# Reading a minibinder's interface with diphthamide biosynthesis protein 4

The surface this binder covers runs along a target helix and across neighboring strands and loops, mixing nonpolar patches with charged side chains. It belongs to diphthamide biosynthesis protein 4 from Echinacea, and the sequence may represent just one domain.

Target sequence: MQPAPDEDLYTILESSSSASYQELKANYRKLILKYHPDKLNEEERDVSSFEFQRLDQAWKILSNPGLRHQYDTQQRADQLTSALVHDEIELHEMTWHQDDLTYIYPCRCGGDYTLSRNHASGSRTVNCSNCSLYINVSVEQQPDKSTQNDMTKR

The binder has 63 residues and meets this surface with two helices and their connecting loop.

Starting design: NPHLSKKEREKLKKLRILTAQLRQIQEDEKRYIKNGKSHPRVLRRFPEDIKEYTEVIEFLAAQ

Predicted structure:
Amino acid sequence: MQPAPDEDLYTILESSSSASYQELKANYRKLILKYHPDKLNEEERDVSSFEFQRLDQAWKILSNPGLRHQYDTQQRADQLTSALVHDEIELHEMTWHQDDLTYIYPCRCGGDYTLSRNHASGSRTVNCSNCSLYINVSVEQQPDKSTQNDMTKR
Amino acid sequence: NPHLSKKEREKLKKLRILTAQLRQIQEDEKRYIKNGKSHPRVLRRFPEDIKEYTEVIEFLAAQ
């Protein structure tokens, strides 16, 4: 078995980096009840003390706006150095083109990111048509807006 | 320098990379305008990206 302990503080709190304070607090409270030493026998308390300390350390940073900002800025610096990701967007931020059945988002280089409707599911990586940049597109459930199936009266 | 820690060497490497990326964004802006392109979303993003990279670079340099 290969455990995958996450070093990212948001992952420790089972939360998104865009989570609100209230969302972070709710997740923290849920997790500390799971690992709280008062609910465990002595042997279980020794094993879980590392988990409890990890949760507490993540909460100490992410619950403080100044420390959270510093953490986020450091994480952003690391992201910007490691990949040529232009942006992370949601599908609704792309422009729908009915004629081609595609979603389009402009690249800063002058090219475009193009995502066909057939591939607009889940999380998708889309490369620029002109340069080496890419975007990550998050796809939420959408009604089928481009279909002509509402022509059932035909 | 053999007296720099691994952490300090990694910070300097990140600063070099981010500074080069900022210069590339600024060159992209000049080229975009020179080529007559005018998409409002792209034009708006250049100053936003330049600001973000500048802030991150300043943050790392202050560490």
């Amino acid at each position: 078995m290969q455990p995958a302990p996450d070093e990212d503080l948001y992952t420790i709190l089972e939360s998104s980096s865009s989570a609100s304070y209230q969302e972070l607090k709710a997740n923290y409270r849920k997790l500390i009840l799971k690992y709280h030493p008062d609910k465990l026998n002595e042997e279980e308390r020794d094993v879980s003390s590392f988990e409890f300390q990890r949760l507490d350390q993540a909460w100490k940073i992410l619950s403080n706006p100044g420390l959270r900002h510093q953490y986020d800025t450091q994480q952003r610096a690391d992201q910007l150095t490691s990949a040529l990701v232009h942006d992370e967007i949601e599908l609704h931020e792309m422009t729908w083109h009915q004629d081609d059945l595609t979603y389009i988002y402009p690249c800063r280089c002058g090219g475009d990111y193009t995502l066909s409707r057939n591939h607009a599911s889940g999380s998708r990586t889309v490369n620029c048509s002109n340069c080496s940049l890419y975007i990550n597109v998050s796809v939420e459930q959408q009604p089928d807006k481009s279909t002509q199936n509402d022509m059932t009266k035909r | 320098n053999p007296h720099l820690s691994k952490k300090e060497r990694e910070k300097l490497k990140k600063l070099r990379i981010l500074t080069a990326q900022l210069r590339q964004i600024q060159e992209d802006e000049k080229r975009y305008i020179k080529n007559g392109k005018s998409h409002p979303r792209v034009l708006r993003r250049f100053p936003e990206d330049i600001k973000e990279y500048t802030e991150v670079i300043e943050f790392l340099a202050a560490q």

Every structure and outcome here reflects how a prediction model sees the interface, and none comes from a laboratory measurement. Each variant applies one or more swaps to the incumbent, the best design so far, and is compared with it. Residues belong to the binder unless marked as the target's.

## The target's helix and Arg108 loop

Q: What does Phe46Met do in binder helix 2?

A: It scores below the starting design, which remains the incumbent. Phe46 rests against target Arg108, whereas methionine finds no lasting partner. The binder moves, losing Asp28's salt bridge to that arginine and Gln21's hydrogen bond to the target backbone. A flat ring probably supports arginine better than a flexible chain does.

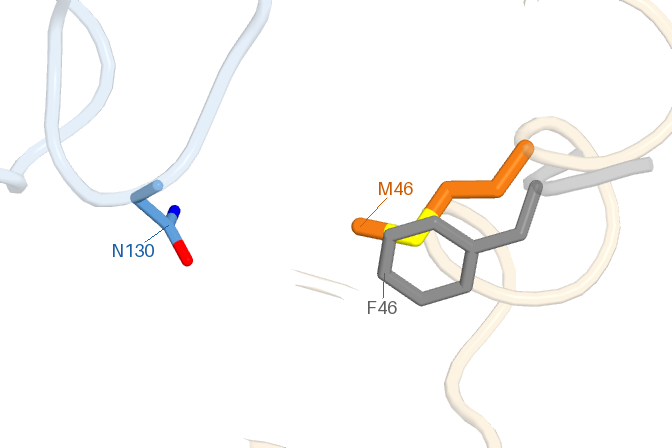
Phe46Met near target Asn130, with the old binder laid onto the new pose, the old side chain gray, the new one orange and the target blue. These views use one predicted model apiece and draw its polar contacts as dashes; the text follows the consensus of the predictions, so the two can differ.

Q: How do Lys13Tyr, Lys14Gln and Phe59Trp fare together?

A: The variant is superior by the score and becomes the incumbent. In helix 1, Gln14 trades lysine's salt bridge with target Asp78 for hydrogen bonds to target Gln74 and Asp78, while Tyr13 only grazes target Thr81. In helix 2, Trp59 keeps phenylalanine's packing against target Gln70, Thr73 and Gln74 and adds a hydrogen bond to the first. The new bonds may help, but no swap can be credited alone.

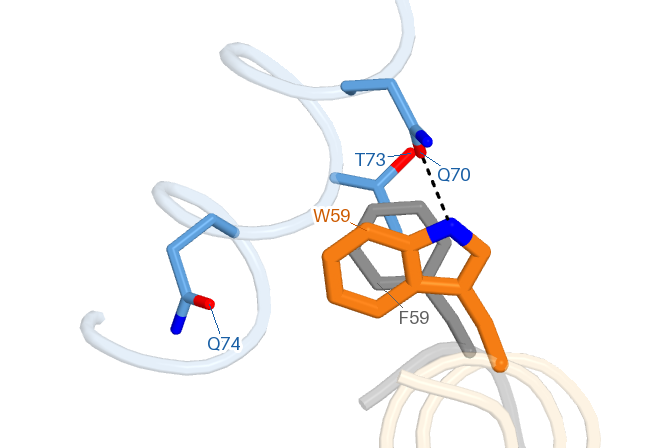
Phe59Trp beside target Gln70, Thr73 and Gln74.

Q: What follows from Asp28Gly in helix 1 with Tyr53Val in helix 2?

A: The pair scores far below the incumbent. Glycine gives up the salt bridge to target Arg108, and valine no longer reaches target Leu80. The binder repositions, and its Lys37 leaves target Gly110. Either loss could matter, as could glycine's tendency to loosen a helix.

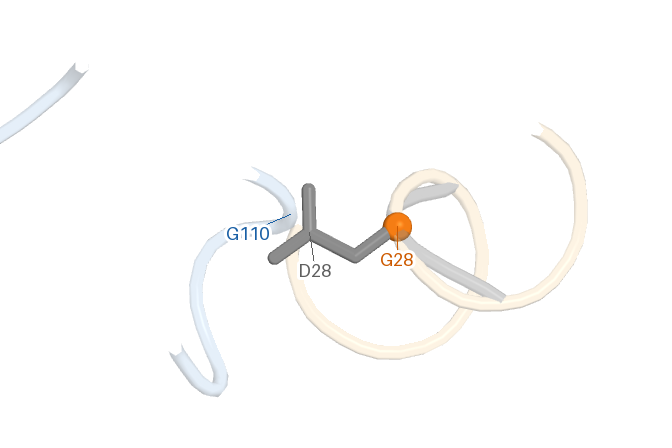
Asp28Gly near target Gly110, with the old binder laid onto the new pose.

Q: What happens with Leu18Gln in helix 1?

A: This variant is far inferior by the score. Leu18 lies against target Leu80 and Thr81, and with glutamine the binder cannot be placed reliably. The likely cause is a polar amide on a patch that suits hydrocarbon.

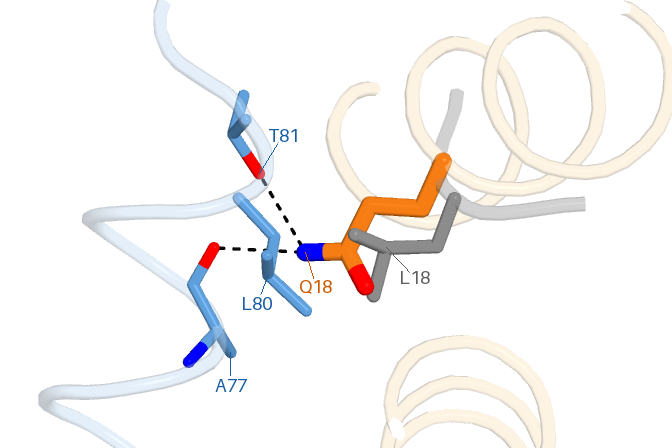
Leu18Gln with target Ala77, Leu80 and Thr81.

Q: How does Val56Asp in helix 2 compare?

A: It falls far below the incumbent. Valine covers target Ala77 and Leu80. Aspartate keeps the leucine contact and gains a salt bridge to target Arg76, but the binder moves and its Arg41 loses bonds to target Asp87 and Tyr105. A new ion pair apparently cannot repay the cost of putting charge on a nonpolar patch.

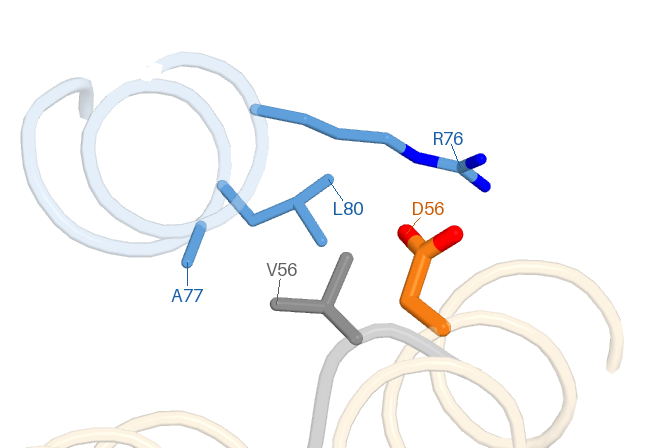
Val56Asp with target Arg76, Ala77 and Leu80.

Q: What comes of Leu18Glu plus Ile25Leu, both in helix 1?

A: The result is far inferior by the score. In the incumbent, Leu18 meets the target helix and Ile25 meets target Arg108, but the variant has no dependable arrangement. Charge at position 18 is a plausible cause, though this pairing cannot separate the swaps.

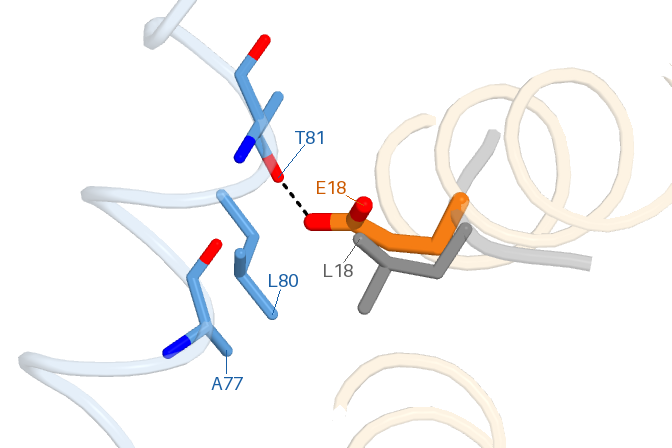
Leu18Glu with target Ala77, Leu80 and Thr81.

## The binder's loop and flanking helices

Q: Where do Lys37Arg, Phe46Met and Leu60Ile leave the design?

A: They score far below the incumbent. In the loop, Arg37 loses lysine's hydrogen bond to the backbone of target Gly110, and Met46 again lets go of target Arg108. Ile60 gains packing against target Ala77, but the binder shifts and Asp28's salt bridge breaks. Phe46Met is unfavorable alone, so it probably explains part of the drop.

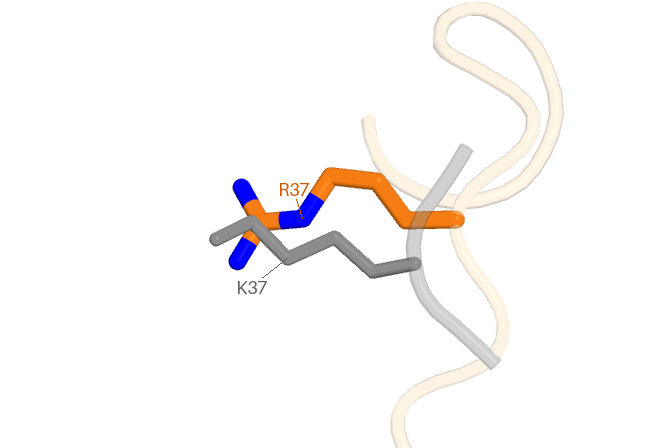
Lys37Arg, with the old binder laid onto the new pose and no target residue close enough to draw.

Q: What about Val42Asp with Trp59Asn, both in helix 2?

A: This pair is inferior by the score. Asp42 abandons valine's contacts with target Pro106 and Arg108, while Asn59 retains only target Thr73. The binder settles differently, taking Ile25 and Asp28 off that arginine. Lost packing at either site could be responsible.

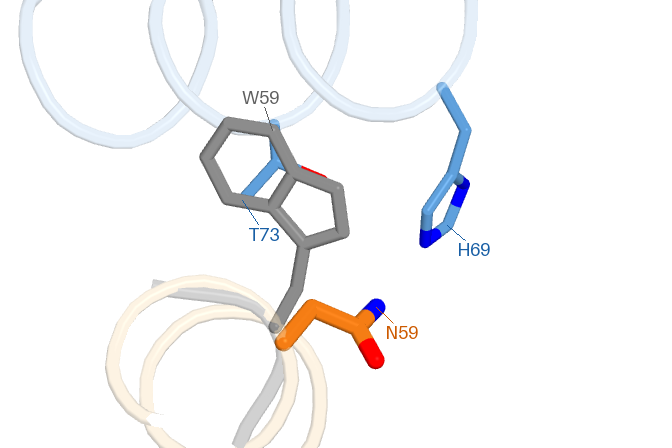
Trp59Asn near target His69 and Thr73, with the old binder laid onto the new pose.

Q: How do Ile25Tyr, Tyr32Lys and Tyr53Gln perform?

A: They land far below the incumbent. Beforehand, Ile25 leans on target Arg108, Tyr32 brushes the same loop, and Tyr53 covers target Leu80. Afterward, the placement is too uncertain for contacts to show which swap matters.

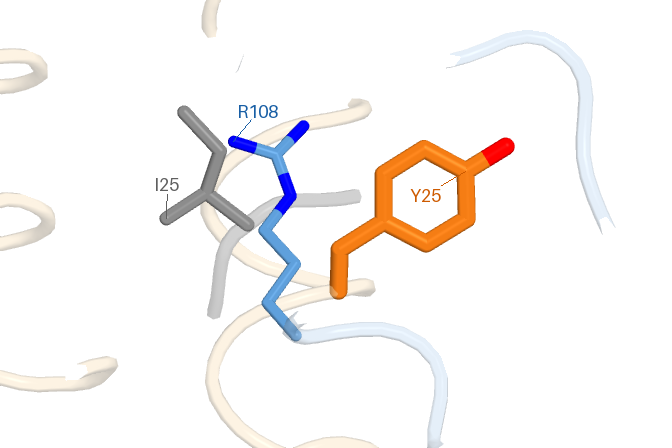
Ile25Tyr near target Arg108, with the variant laid onto the earlier design's pose.

Q: What is the effect of Phe46Trp?

A: By the score, it is far inferior. Tryptophan does not maintain phenylalanine's contact with target Arg108, and Asp28's salt bridge disappears too. Since methionine causes the same losses, the site seems to need phenylalanine's particular shape, beyond being nonpolar or aromatic.

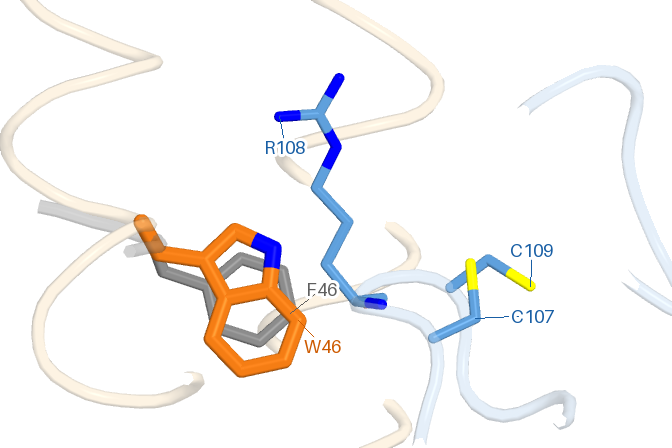
Phe46Trp with target Cys107, Arg108 and Cys109.

## Along the target helix, from Gln70 to Thr81

Q: How does Gln14Asp turn out?

A: It scores far below the incumbent. Glutamine's hydrogen bonds to target Gln74 and Asp78 give way to simple contact with target Thr81. Aspartate is shorter, lacks a side-chain hydrogen bond donor and may be repelled by target Asp78.

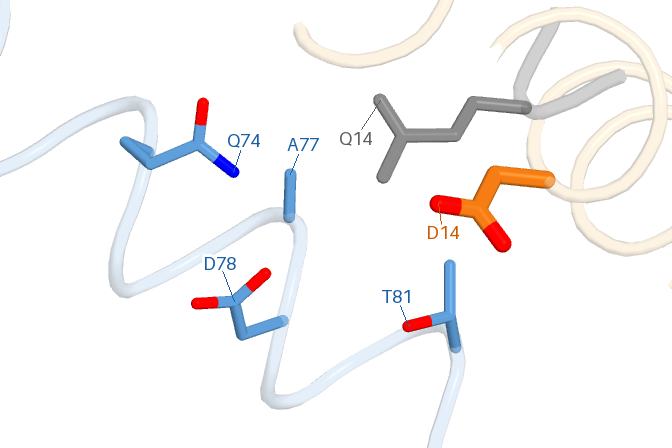
Gln14Asp with target Gln74, Ala77, Asp78 and Thr81.

Q: And Gln14Asn together with Ile17Leu and Tyr53His?

A: This variant is also far inferior by the score. Leu17 still meets target Thr81 and His53 still meets target Leu80, but Asn14 loses glutamine's hydrogen bonds. Because neutral asparagine loses them just as aspartate does, reach probably matters here, although the other swaps may share the blame.

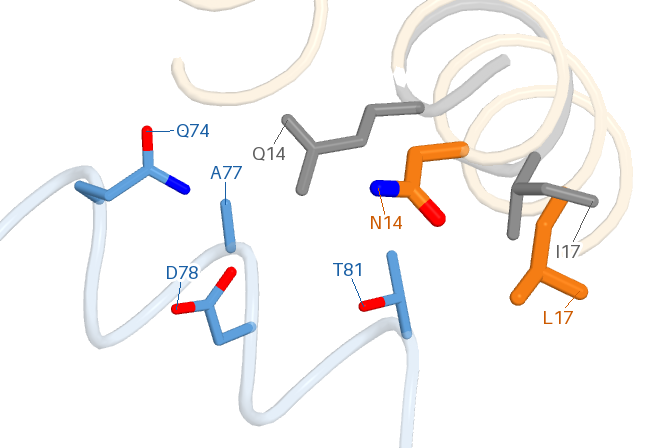
Gln14Asn and Ile17Leu with target Gln74, Ala77, Asp78 and Thr81.

Q: What results from Ile17Met, Leu18Phe and Glu52Ser?

A: They score far below the incumbent, with no trustworthy docking. Ile17 and Leu18 had packed around target Thr81, and Glu52 in helix 2 had paired with target Arg76. Crowding by phenylalanine and loss of the salt bridge are both possible causes.

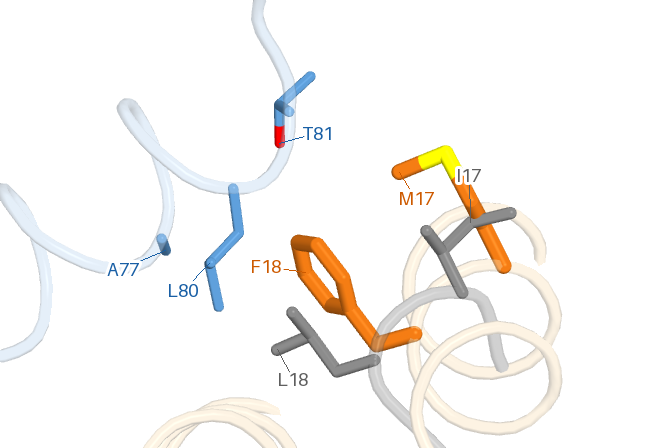
Leu18Phe and Ile17Met with target Ala77, Leu80 and Thr81.

Q: What does Leu18Glu do alone?

A: It is far inferior by the score. Without leucine against target Leu80 and Thr81, the prediction again settles on no clear placement, so this effect does not require Ile25Leu. Glutamine behaves similarly, suggesting that polarity is disruptive even without charge.

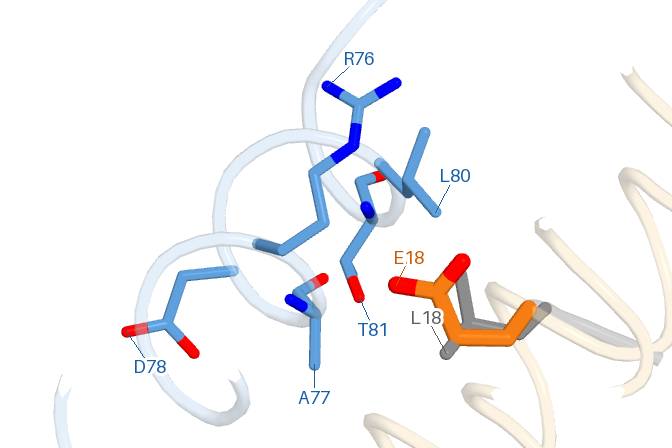
Leu18Glu with target Arg76, Ala77, Asp78, Leu80 and Thr81, the variant laid onto the earlier design's pose.

Q: How does Trp59Asp fare?

A: It scores about level with the incumbent, and Trp59 stays. Aspartate gives up target Gln70 and Gln74, keeps target Thr73 and hydrogen bonds to target His69, while Gln14 gains contacts with target Ala77 and Thr81. These gains may offset the losses. Such tolerance hints that Val42Asp is the costlier partner of Trp59Asn, without proving it.

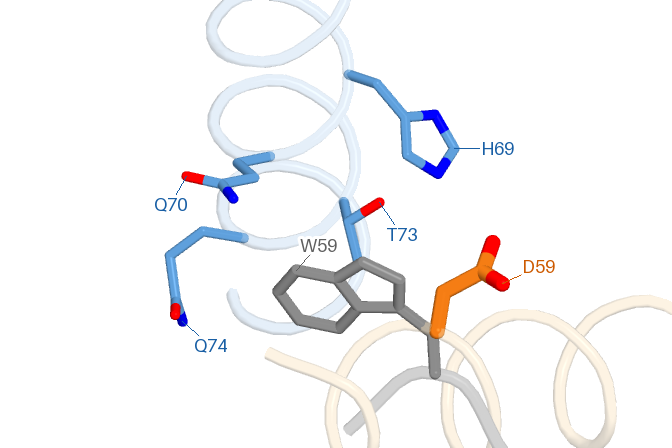
Trp59Asp with target His69, Gln70, Thr73 and Gln74.

Q: What happens with Gln21Lys and Arg31Asn in helix 1?

A: The pair scores above the incumbent, and both swaps carry forward. Gln21 hydrogen bonds to the backbone of target Leu80, whereas Lys21 also reaches the backbone of target Thr81 and Ala83. Exposed carbonyls at a helix's end generally suit a positive charge. Asn31 drops a faint contact with target Cys109, and Asp49 gains a salt bridge to target Arg108. Lysine is the more apparent explanation, but it is not tested alone.

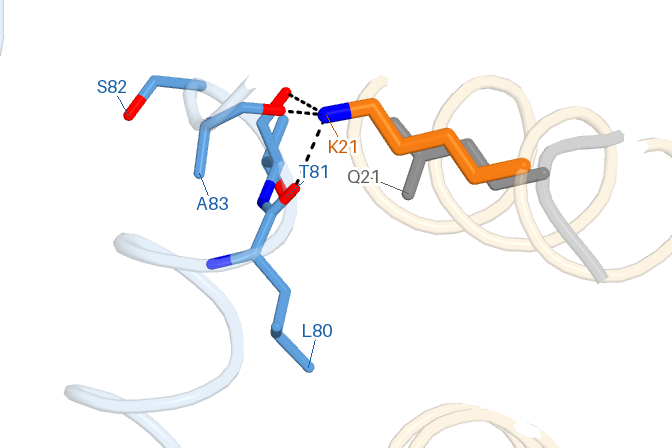
Gln21Lys with target Leu80, Thr81, Ser82 and Ala83.

## The target's charged side chains

Q: How do Ile25Tyr and Glu52Arg compare?

A: They are far inferior by the score, leaving the binder's position unresolved. Ile25 had touched target Arg108, and Glu52 had formed a salt bridge with target Arg76. Arginine facing arginine could repel, and tyrosine could crowd the target loop, but the effects cannot be separated.

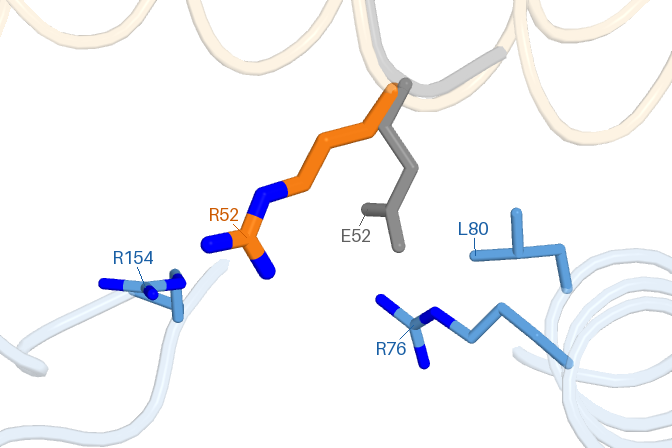
Glu52Arg with target Arg76, Leu80 and Arg154, the variant laid onto the earlier design's pose.

Q: What does Arg45Lys do in helix 2?

A: It is superior by the score and becomes the incumbent. Arginine makes a salt bridge with target Asp87 and a hydrogen bond to the backbone of target His86, while lysine merely rests against the aspartate. The contacts do not explain the improvement.

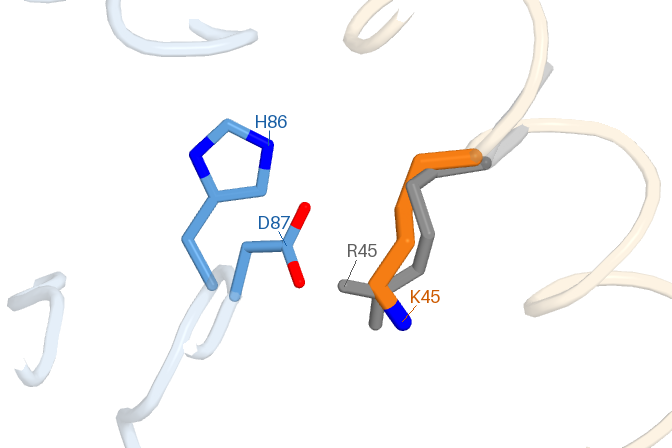
Arg45Lys with target His86 and Asp87.

Q: What follows from Lys45Glu?

A: It scores below the incumbent, so Lys45 stays. Glutamate brings negative charge close to target Asp87, and Arg41 loses both its salbridge to that residue and its hydrogen bond to the backbone of target Glu88. Repulsion is the likely cause.

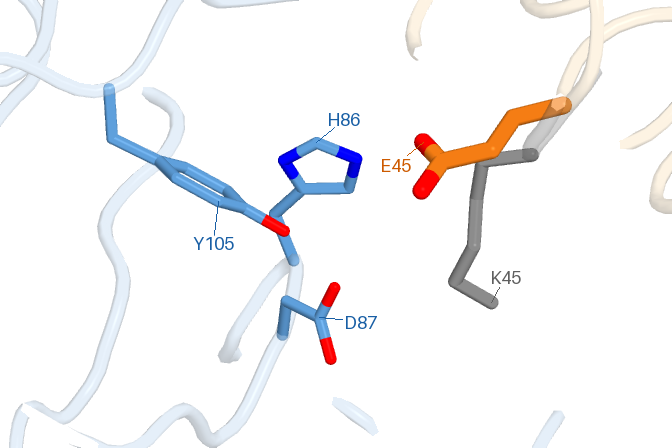
Lys45Glu with target His86, Asp87 and Tyr105.

## The whole interface

The best design overall carries Lys13Tyr, Lys14Gln, Gln21Lys, Arg31Asn, Arg45Lys and Phe59Trp. It scores far above the starting design, and its interface is predicted with confidence.

Final design: NPHLSKKEREKLYQLRILTAKLRQIQEDEKNYIKNGKSHPRVLRKFPEDIKEYTEVIEWLAAQ

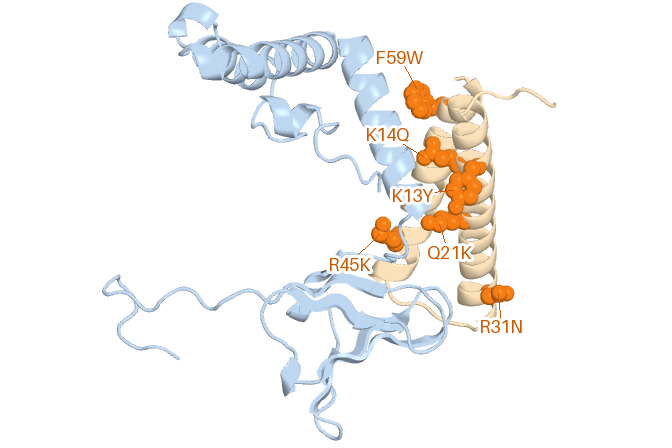
The final complex, with the target pale blue, the binder pale orange and side chains that differ from the start as orange spheres.

Along the target helix, the predictions favor nonpolar cover for target Ala77, Leu80 and Thr81. Leu18 and Val56 have the clearest support, with Ile17 and Tyr53 alongside. Around them sit polar side chains with enough reach: Gln14 for target Gln74 and Asp78, Lys21 for the backbone at the helix's end, and Glu52 for target Arg76. Position 59 appears more permissive.

At target Arg108, the favored arrangement surrounds the side chain with Phe46, Ile25, Tyr32 and Val42 and pairs its charge with Asp28 and Asp49, while Lys37 holds the nearby backbone. Of these, only Phe46 is tested alone. Near target Asp87, the predictions favor positive residues, with Arg41 forming a salt bridge and lysine preferred at position 45.

The swaps they weigh against most directly are polar residues at binder position 18, acids at 14, 45 or 56, and methionine or tryptophan in place of Phe46.